The target, a bacterial DUF4326 domain-containing protein, poses a mixed chemical problem. Its site sets acidic side chains, which are costly to strip of water, beside aromatic and aliphatic ones, which favor burial. The binder, a nanobody, has to meet both with one surface.

Target sequence: MTAPLRIQRRRTKGWRMPPNTVYVGRPTRWGNPFYLLNEEGWPLLECPRALIAPGEGYSGLGFHNDIGWDEAEALVVKLFRERCIDKLPDLAPLRGKNLACWCPLDRPCHADVLLEIANR

Starting nanobody: EVQLVESGGGVVQPGRSLRLSCAASGFTISEYMMHWVRQAPGKGLEWIGNIKRDGKTRYNPSLKSLVTISRDDSTNTLYLQMNSLRAEDTAIYYCARAEKLKSRRSKPKFYWGKGTLVTVSS

Predicted structure:
């Protein structure tokens, strides 16, 4: 049995979810609540208010005057790891399963965090 | 020369409302996405919201019910209306003009105003 992998879900004709694979993107309960919007070419971080710490000046909403898209994508995964793990439902359904999301395999994805944690 | 000058700050009691202005010169504000951002003492920058070239706005979810951004193209002025002010709203408030990012690795570029101090105190 091979180690579980991150899978990129696709919309192409004929693509099918591999066996032993769970979709973990939004709107499932394992989805990353931190996400990016394209605001006239600008990455804008969006998240629920409850995930913004009191008194934070920048952290929940993606205004980072020195980061672009690559750094913003890494940030939303970092925030998932830091703020969402202890609030996730039971991860037993994910254990030993490949995890699918829309993110390209060469870009950051919260599915990598879920793979790590579910298979500890 | 591009300039952004914020005004309307000062000391205000909790529960009150305040309107800040950002006078723009050297460019037409309706041609750019414009932002309001604030910085509380000892904290990082906090994004309040934006107004896009077509006039549509988006807000920080933590502030959405408390703030309104508008623009008067005839006076080249950006506004921030703030309601139900609290002590935690004490900050320097900045307007900023954003340039479009050209690539995934580009750094965002902003032209910042001077800032205006709002102190919410009884």
């Amino acid at each position: 049995m091979t180690a579980p992998l991150r899978i990129q879900r696709r919309r192409t004709k004929g693509w099918r979810m591999p066996p032993n694979t769970v979709y973990v993107g939004r709107p499932t309960r394992w989805g990353n609540p931190f996400y990016l919007l394209n605001e006239e070419g600008w990455p804008l971080l969006e998240c629920p208010r409850a995930l913004i710490a009191p008194g934070e000046g920048y952290s929940g909403l993606g205004f980072h005057n020195d980061i672009g898209w690559d750094e913003a994508e890494a940030l939303v995964v970092k925030l998932f790891r830091e703020r969402c793990i202890d609030k996730l439902p039971d991860l037993a359904p994910l254990r030993g399963k490949n995890l699918a999301c829309w993110c390209p395999l060469d870009r950051p994805c919260h599915a990598d965090v879920l793979l790590e944690i579910a298979n500890r | 020369e591009v300039q952004l000058v914020e005004s309307g700050g000062g000391v205000v009691q909790p529960g009150r409302s305040l309107r800040l202005s950002c006078a723009a010169s050297g460019f037409t504000i309706s041609e750019y996405m414009m932002h309001w951002v604030r910085q509380a003492p000892g904290k990082g920058l906090e994004w309040i919201g934006n107004i896009k070239r077509d006039g549509k706005t988006r807000y920080n979810p933590s502030l959405k019910s408390l703030v309104t951004i508008s623009r008067d193209d005839s006076t080249n002025t950006l506004y921030l209306q703030m309601n139900s002010l609290r002590a935690e709203d004490t900050a320097i408030y900045y307007c900023a003009r954003a340039e479009k990012l050209k690539s995934r690795r580009s750094k965002p570029k902003f032209y910042w105003g001077k800032g205006t101090l709002v102190t919410v105190s009884s």

Residues are numbered sequentially along each chain, not by an antibody convention. Every structure and outcome here is computed, and none is measured in a laboratory.

## Step 1: Lys52

The binder is changed by mutating lysine 52 to alanine in CDR2, and predicted binding is impaired. Lys52 forms a salt bridge with target Glu39 and rests against Glu40. With alanine, the binder cannot be placed confidently, plausibly because a methyl group offers neither charge nor reach. Lysine stays.

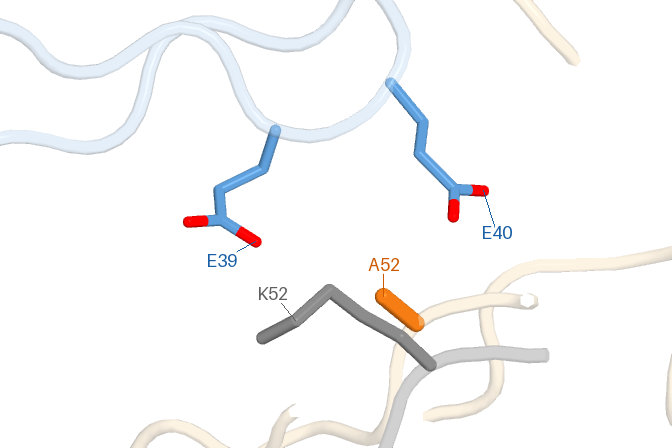
Lysine 52 to alanine near target Glu39 and Glu40, with the old side chain gray, the new one orange and target residues blue. Each close-up shows one of several predicted models, with close polar atoms joined by dashes; the text goes by what most predictions agree on, which may be fewer bonds.

## Step 2: Lys107

For the lysine 107 to histidine variant, we'd expect binding on par with the best design so far. Either CDR3 residue only grazes target Asp66 and Glu71, which may explain the tolerance. The mutation is not kept.

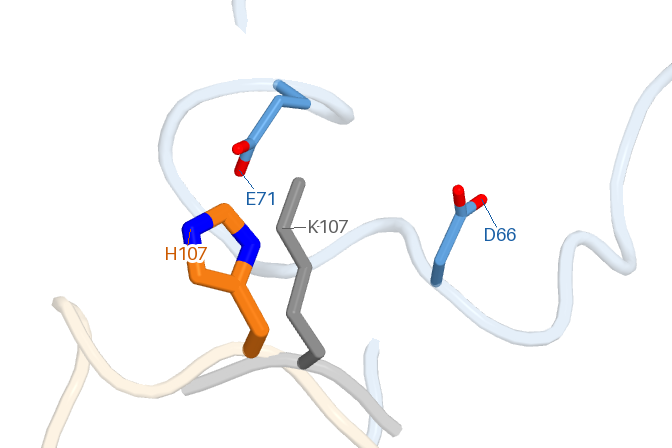
Lysine 107 to histidine beside target Asp66 and Glu71.

## Step 3: Glu99

Introduced into CDR3, glutamate 99 to aspartate improves predicted affinity. Glu99 hardly meets target Trp42, whereas Asp99 makes a backbone hydrogen bond to it, and binder His35 gains contact with target Phe63. The charge is unchanged, so the shorter side chain may simply let the loop settle better. Asp99 is carried forward.

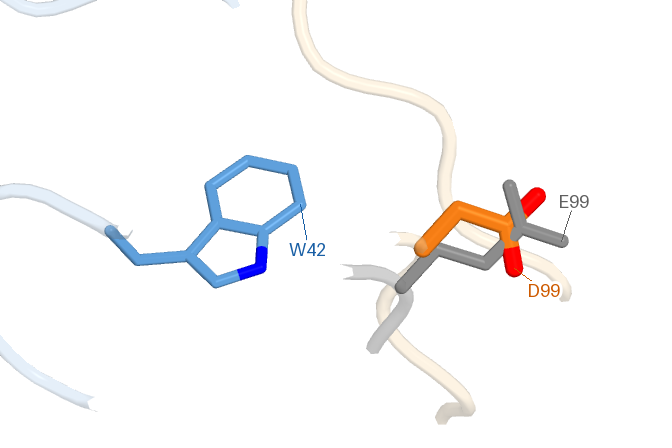
Glutamate 99 to aspartate beside target Trp42.

## Step 4: Arg58 and Arg104

Arginine 58 to histidine and arginine 104 to histidine are evaluated together, and the result is modelled as a looser binder than the best design so far. In CDR2, position 58 loses its salt bridge to target Glu39, though it gains a hydrogen bond to target Glu46. In CDR3, position 104 loses its backbone hydrogen bonds and its salt bridges to target Asp70 and Glu73. Mostly neutral histidine probably suits these acids less well, but neither mutation can be blamed alone. Both are dropped.

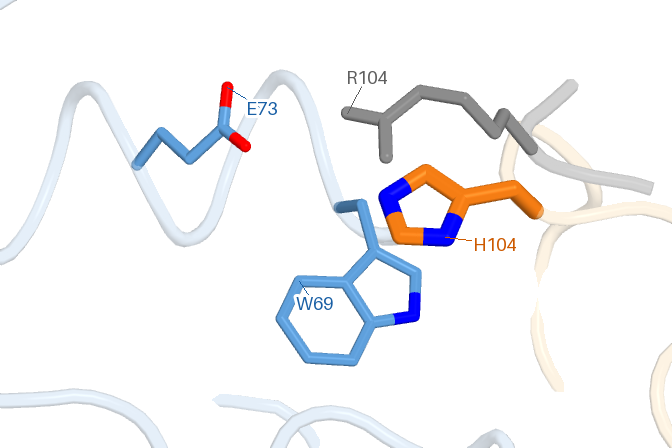
Arginine 104 to histidine near target Trp69 and Glu73, with the old binder laid onto the new pose.

## Step 5: Arg53

Changing arginine 53 to leucine impairs computed binding. This CDR2 arginine engages target Glu40 through packing, a salt bridge and a backbone hydrogen bond. The variant has no reliable pose, perhaps because leucine cannot pair with a carboxylate. Arginine remains.

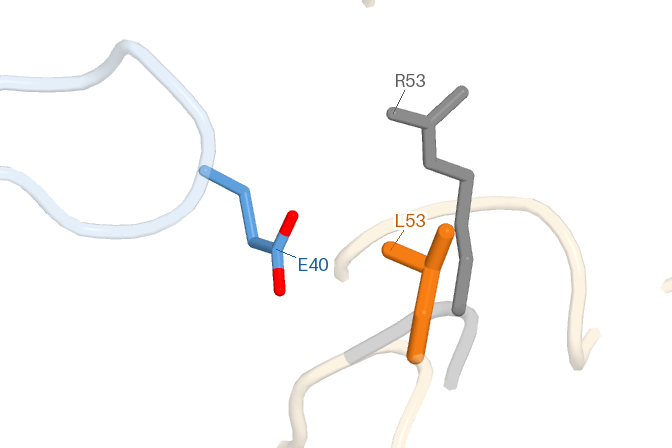
Arginine 53 to leucine beside target Glu40.

## Step 6: Lys52

With lysine 52 to tyrosine, we'd expect weaker binding than that of the best design so far. Tyrosine is long and polar, but cannot reproduce the salt bridge to target Glu39. The binder's placement becomes uncertain, suggesting that size is no substitute for charge. Lysine is retained.

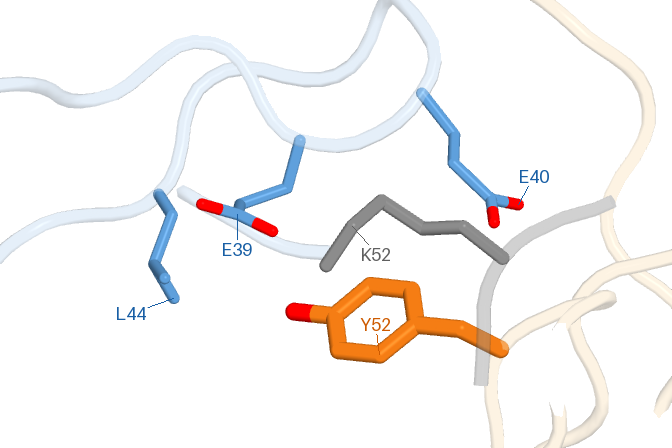
Lysine 52 to tyrosine near target Glu39, Glu40 and Leu44.

## Step 7: Leu101

In CDR3, leucine 101 to methionine conserves predicted affinity. Leucine lies against target Trp42, while flexible methionine also reaches Pro43, Gly68 and Trp69. The wider contact brings no evident benefit, so leucine stays.

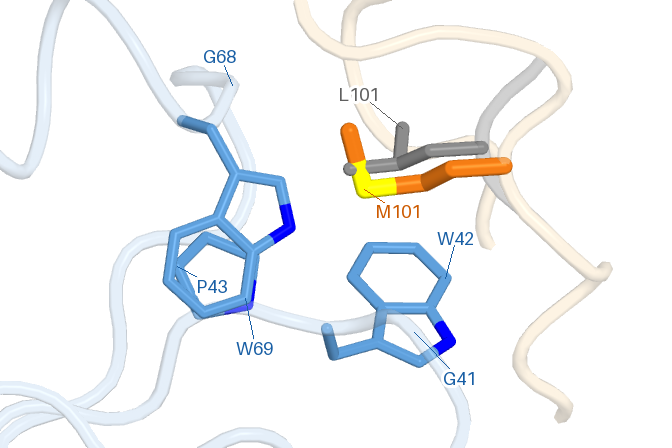
Leucine 101 to methionine among target Gly41, Trp42, Pro43, Gly68 and Trp69.

## Step 8: Arg104

The mutation under evaluation is arginine 104 to tyrosine, and it yields a looser predicted binder. Tyrosine still lies against target Trp69 and Arg107, but the salt bridges to Asp70 and Glu73 disappear, along with the backbone hydrogen bonds. Packing alone seems a poor replacement for positive charge here, and the mutation is discarded.

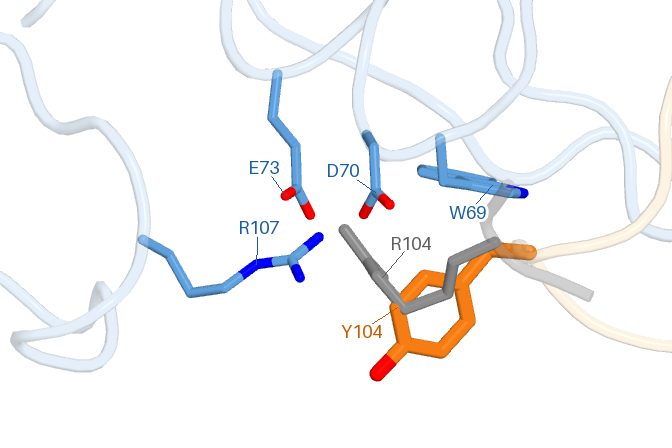
Arginine 104 to tyrosine near target Trp69, Asp70, Glu73 and Arg107.

## Step 9: Met33

CDR1 is changed by methionine 33 to tyrosine, and a large predicted impairment follows. Methionine fits against target Glu39 and Trp42, whereas the variant yields no trustworthy complex. A rigid ring may be too bulky for this space, and methionine stays.

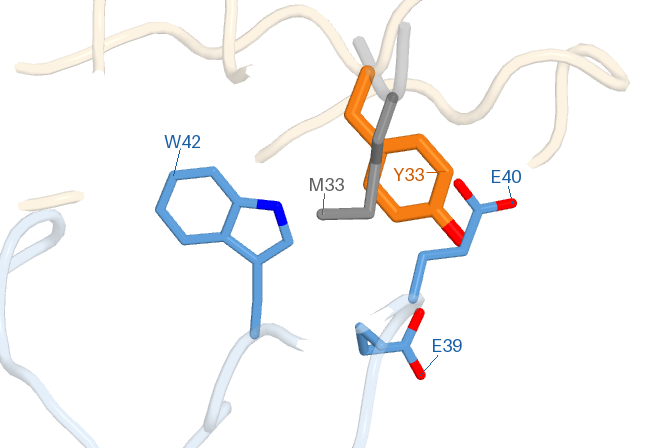
Methionine 33 to tyrosine near target Glu39, Glu40 and Trp42.

## Step 10: Asp54 and Asp99

For aspartate 54 to leucine combined with aspartate 99 to glutamate, we'd expect weaker binding. In CDR2, Leu54 removes a like-charge approach to target Glu40 but finds no steady contact. Glu99 keeps the backbone hydrogen bond to target Trp42, so the contacts do not explain the loss. Undoing step 3 may contribute, although the two mutations are not separated here. Neither is kept.

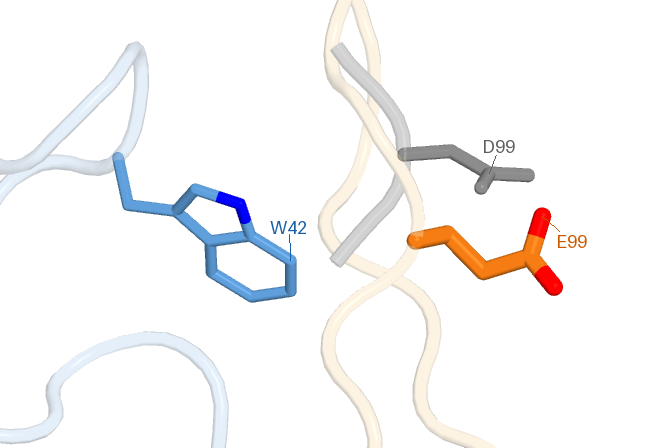
Aspartate 99 to glutamate beside target Trp42.

## Step 11: Lys52

Introduced again, now alongside Asp99, lysine 52 to alanine severely compromises predicted affinity. As in step 1, target Glu39 loses a charged partner and no dependable pose emerges. Why the penalty is larger this time is unclear. Lysine stays.

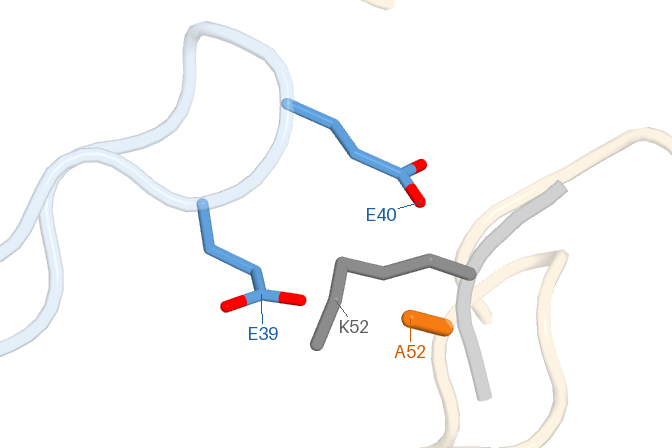
Lysine 52 to alanine beside target Glu39 and Glu40.

## Step 12: Lys100

Lysine 100 to valine is evaluated next, and is modelled to bind about as tightly as the best design so far. This CDR3 lysine only brushes target Glu40 and Trp42, and valine only Glu40. A charge that forms no salt bridge here appears dispensable, but the mutation is not adopted.

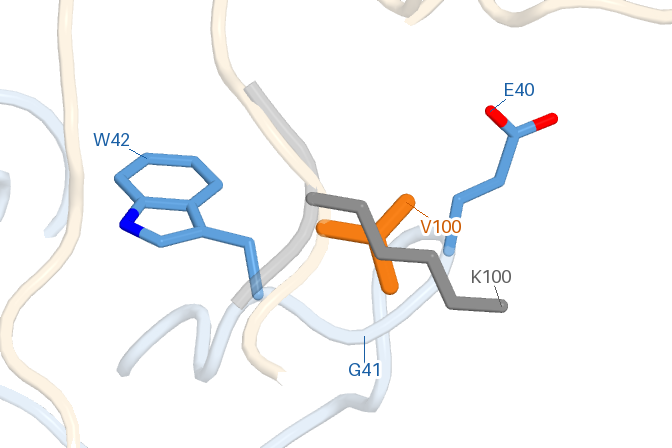
Lysine 100 to valine near target Glu40, Gly41 and Trp42.

## Step 13: Arg104 and Phe110

CDR3 receives arginine 104 to lysine and phenylalanine 110 to leucine, with no net effect on computed binding. Leu110 keeps the contacts with target Trp42, Phe63 and Asn65. Lys104 touches target Trp69 but loses arginine's salt bridges and backbone hydrogen bonds. Its charge may still attract the nearby acids, or Leu110 may offset a loss. The pair is set aside.

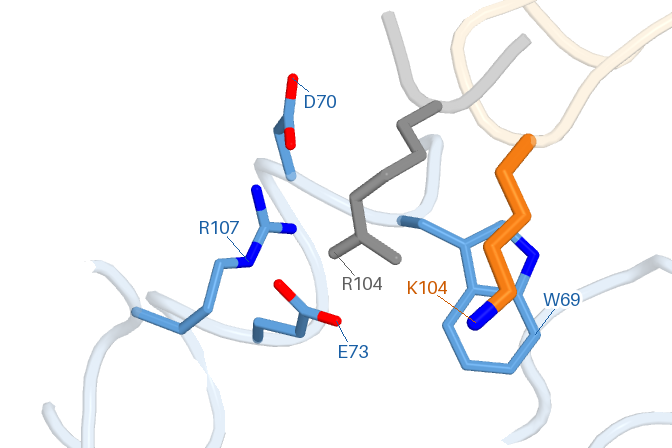
Arginine 104 to lysine near target Trp69, Asp70, Glu73 and Arg107.

## Step 14: Lys52

For lysine 52 to asparagine, we'd expect far weaker binding. A neutral amide can hydrogen bond but cannot replace the salt bridge to target Glu39, and the binding geometry is left unresolved. Together with alanine and tyrosine, this points to a need for a long, positive side chain. Lysine remains.

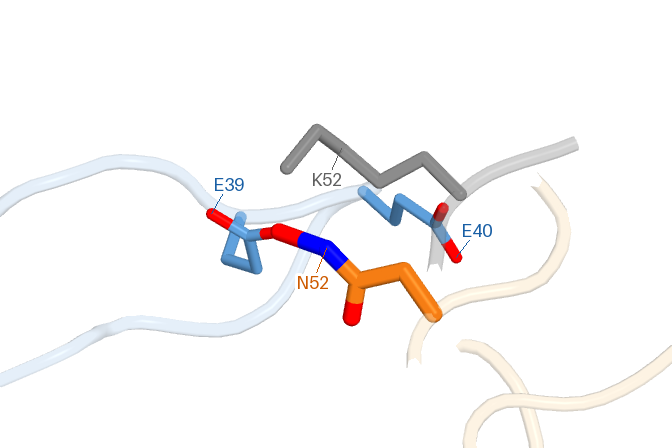
Lysine 52 to asparagine beside target Glu39 and Glu40.

## Step 15: His35

Introduced into CDR1, histidine 35 to phenylalanine greatly compromises modelled affinity. His35 sits against target Phe63, yet a more hydrophobic ring leaves the binder without a credible placement. Histidine's smaller size or its polar nitrogens may matter, and it is retained.

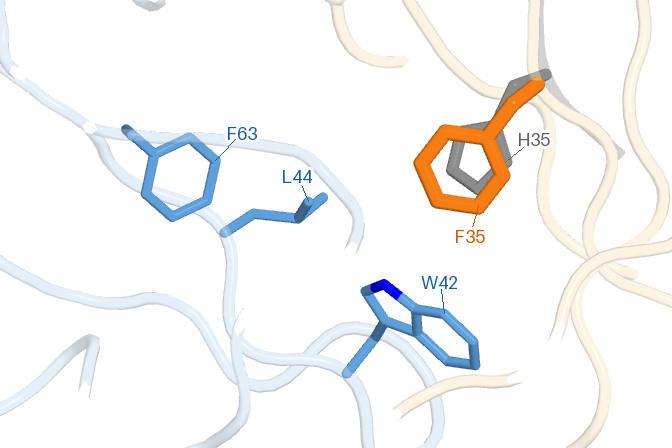
Histidine 35 to phenylalanine near target Trp42, Leu44 and Phe63.

## Step 16: Leu101

Here the mutation is leucine 101 to tyrosine, and the result is a tighter predicted binder than the best design so far. Tyrosine keeps the contact with target Trp42 and adds Gly41 and Trp69. Meanwhile, binder Met33 and Ala98 lose touch with Trp42, and binder Asp54 no longer sits close to target Glu40. Since methionine also widened contact without benefit, the gain may come from the ring's shape or these surrounding shifts. Tyr101 is carried forward.

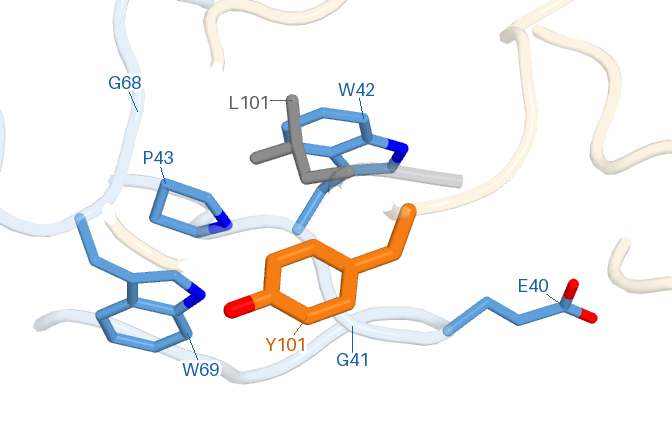
Leucine 101 to tyrosine among target residues including Gly41, Trp42 and Trp69.

## Step 17: Met33 and Phe110

The binder is changed by methionine 33 to leucine and phenylalanine 110 to leucine, and predicted binding is enhanced. Leu33 keeps target Glu40 but loses Glu39, while Leu110 keeps target Phe63 but loses Asn65. Binder His35, Leu45 and Glu46 now meet target Asn65, Phe63 and Ser59, respectively, although Tyr101 leaves target Trp69 and Lys107 leaves target Asp66. The compact side chains may let the framework sit closer, but the credit belongs to the pair. Both are kept.

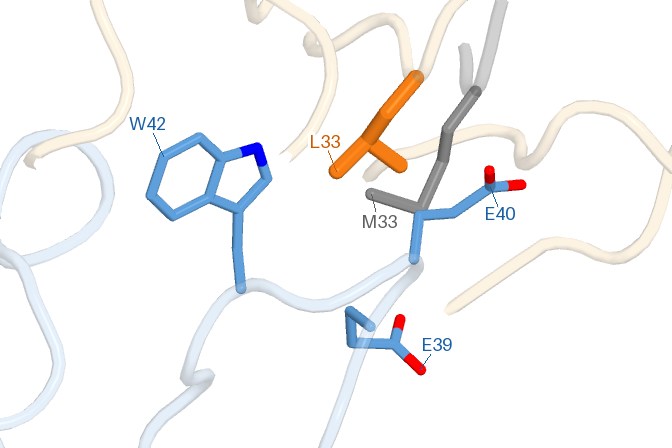
Methionine 33 to leucine near target Glu39, Glu40 and Trp42.

## What the target wants

The best design overall carries Leu33, Asp99, Tyr101 and Leu110. It is predicted to bind far better than the start, with moderate confidence in the modelled interface.

Final nanobody: EVQLVESGGGVVQPGRSLRLSCAASGFTISEYLMHWVRQAPGKGLEWIGNIKRDGKTRYNPSLKSLVTISRDDSTNTLYLQMNSLRAEDTAIYYCARADKYKSRRSKPKLYWGKGTLVTVSS

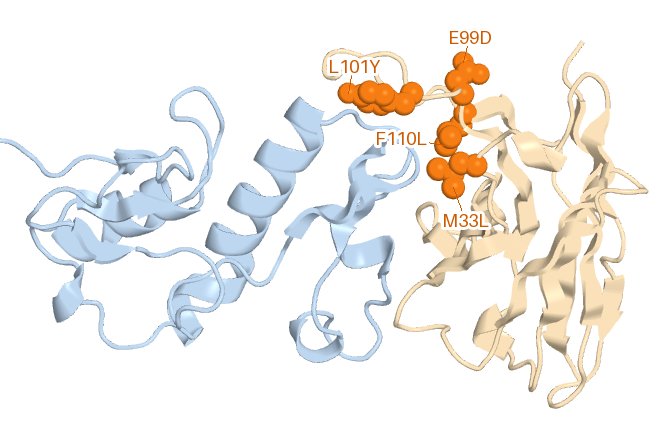
The final complex, with the target pale blue, the binder pale orange and side chains that differ from the start as orange spheres.

The predictions favor long, positive side chains facing the target's acids. Binder Lys52 and Arg58 pair with Glu39, Arg53 with Glu40, and Arg104 with Asp70 and Glu73. Lysine at 104 is tolerated in combination with Leu110. Charge seems less important at binder positions 100 and 107, although Lys107 bridges to target Glu71 in the final model.

Around the target's aromatics, the predictions appear to favor fit over sheer bulk. Target Trp42 is met by a short Asp99, an aromatic Tyr101 and Pro108, while target Phe63 is covered by Leu110 and framework Val37, Leu45 and Trp112. Leucines at binder positions 33 and 110 are favored as a pair. The changes to avoid are neutral replacements at 52, 53 and 104, tyrosine at 33 and phenylalanine at 35.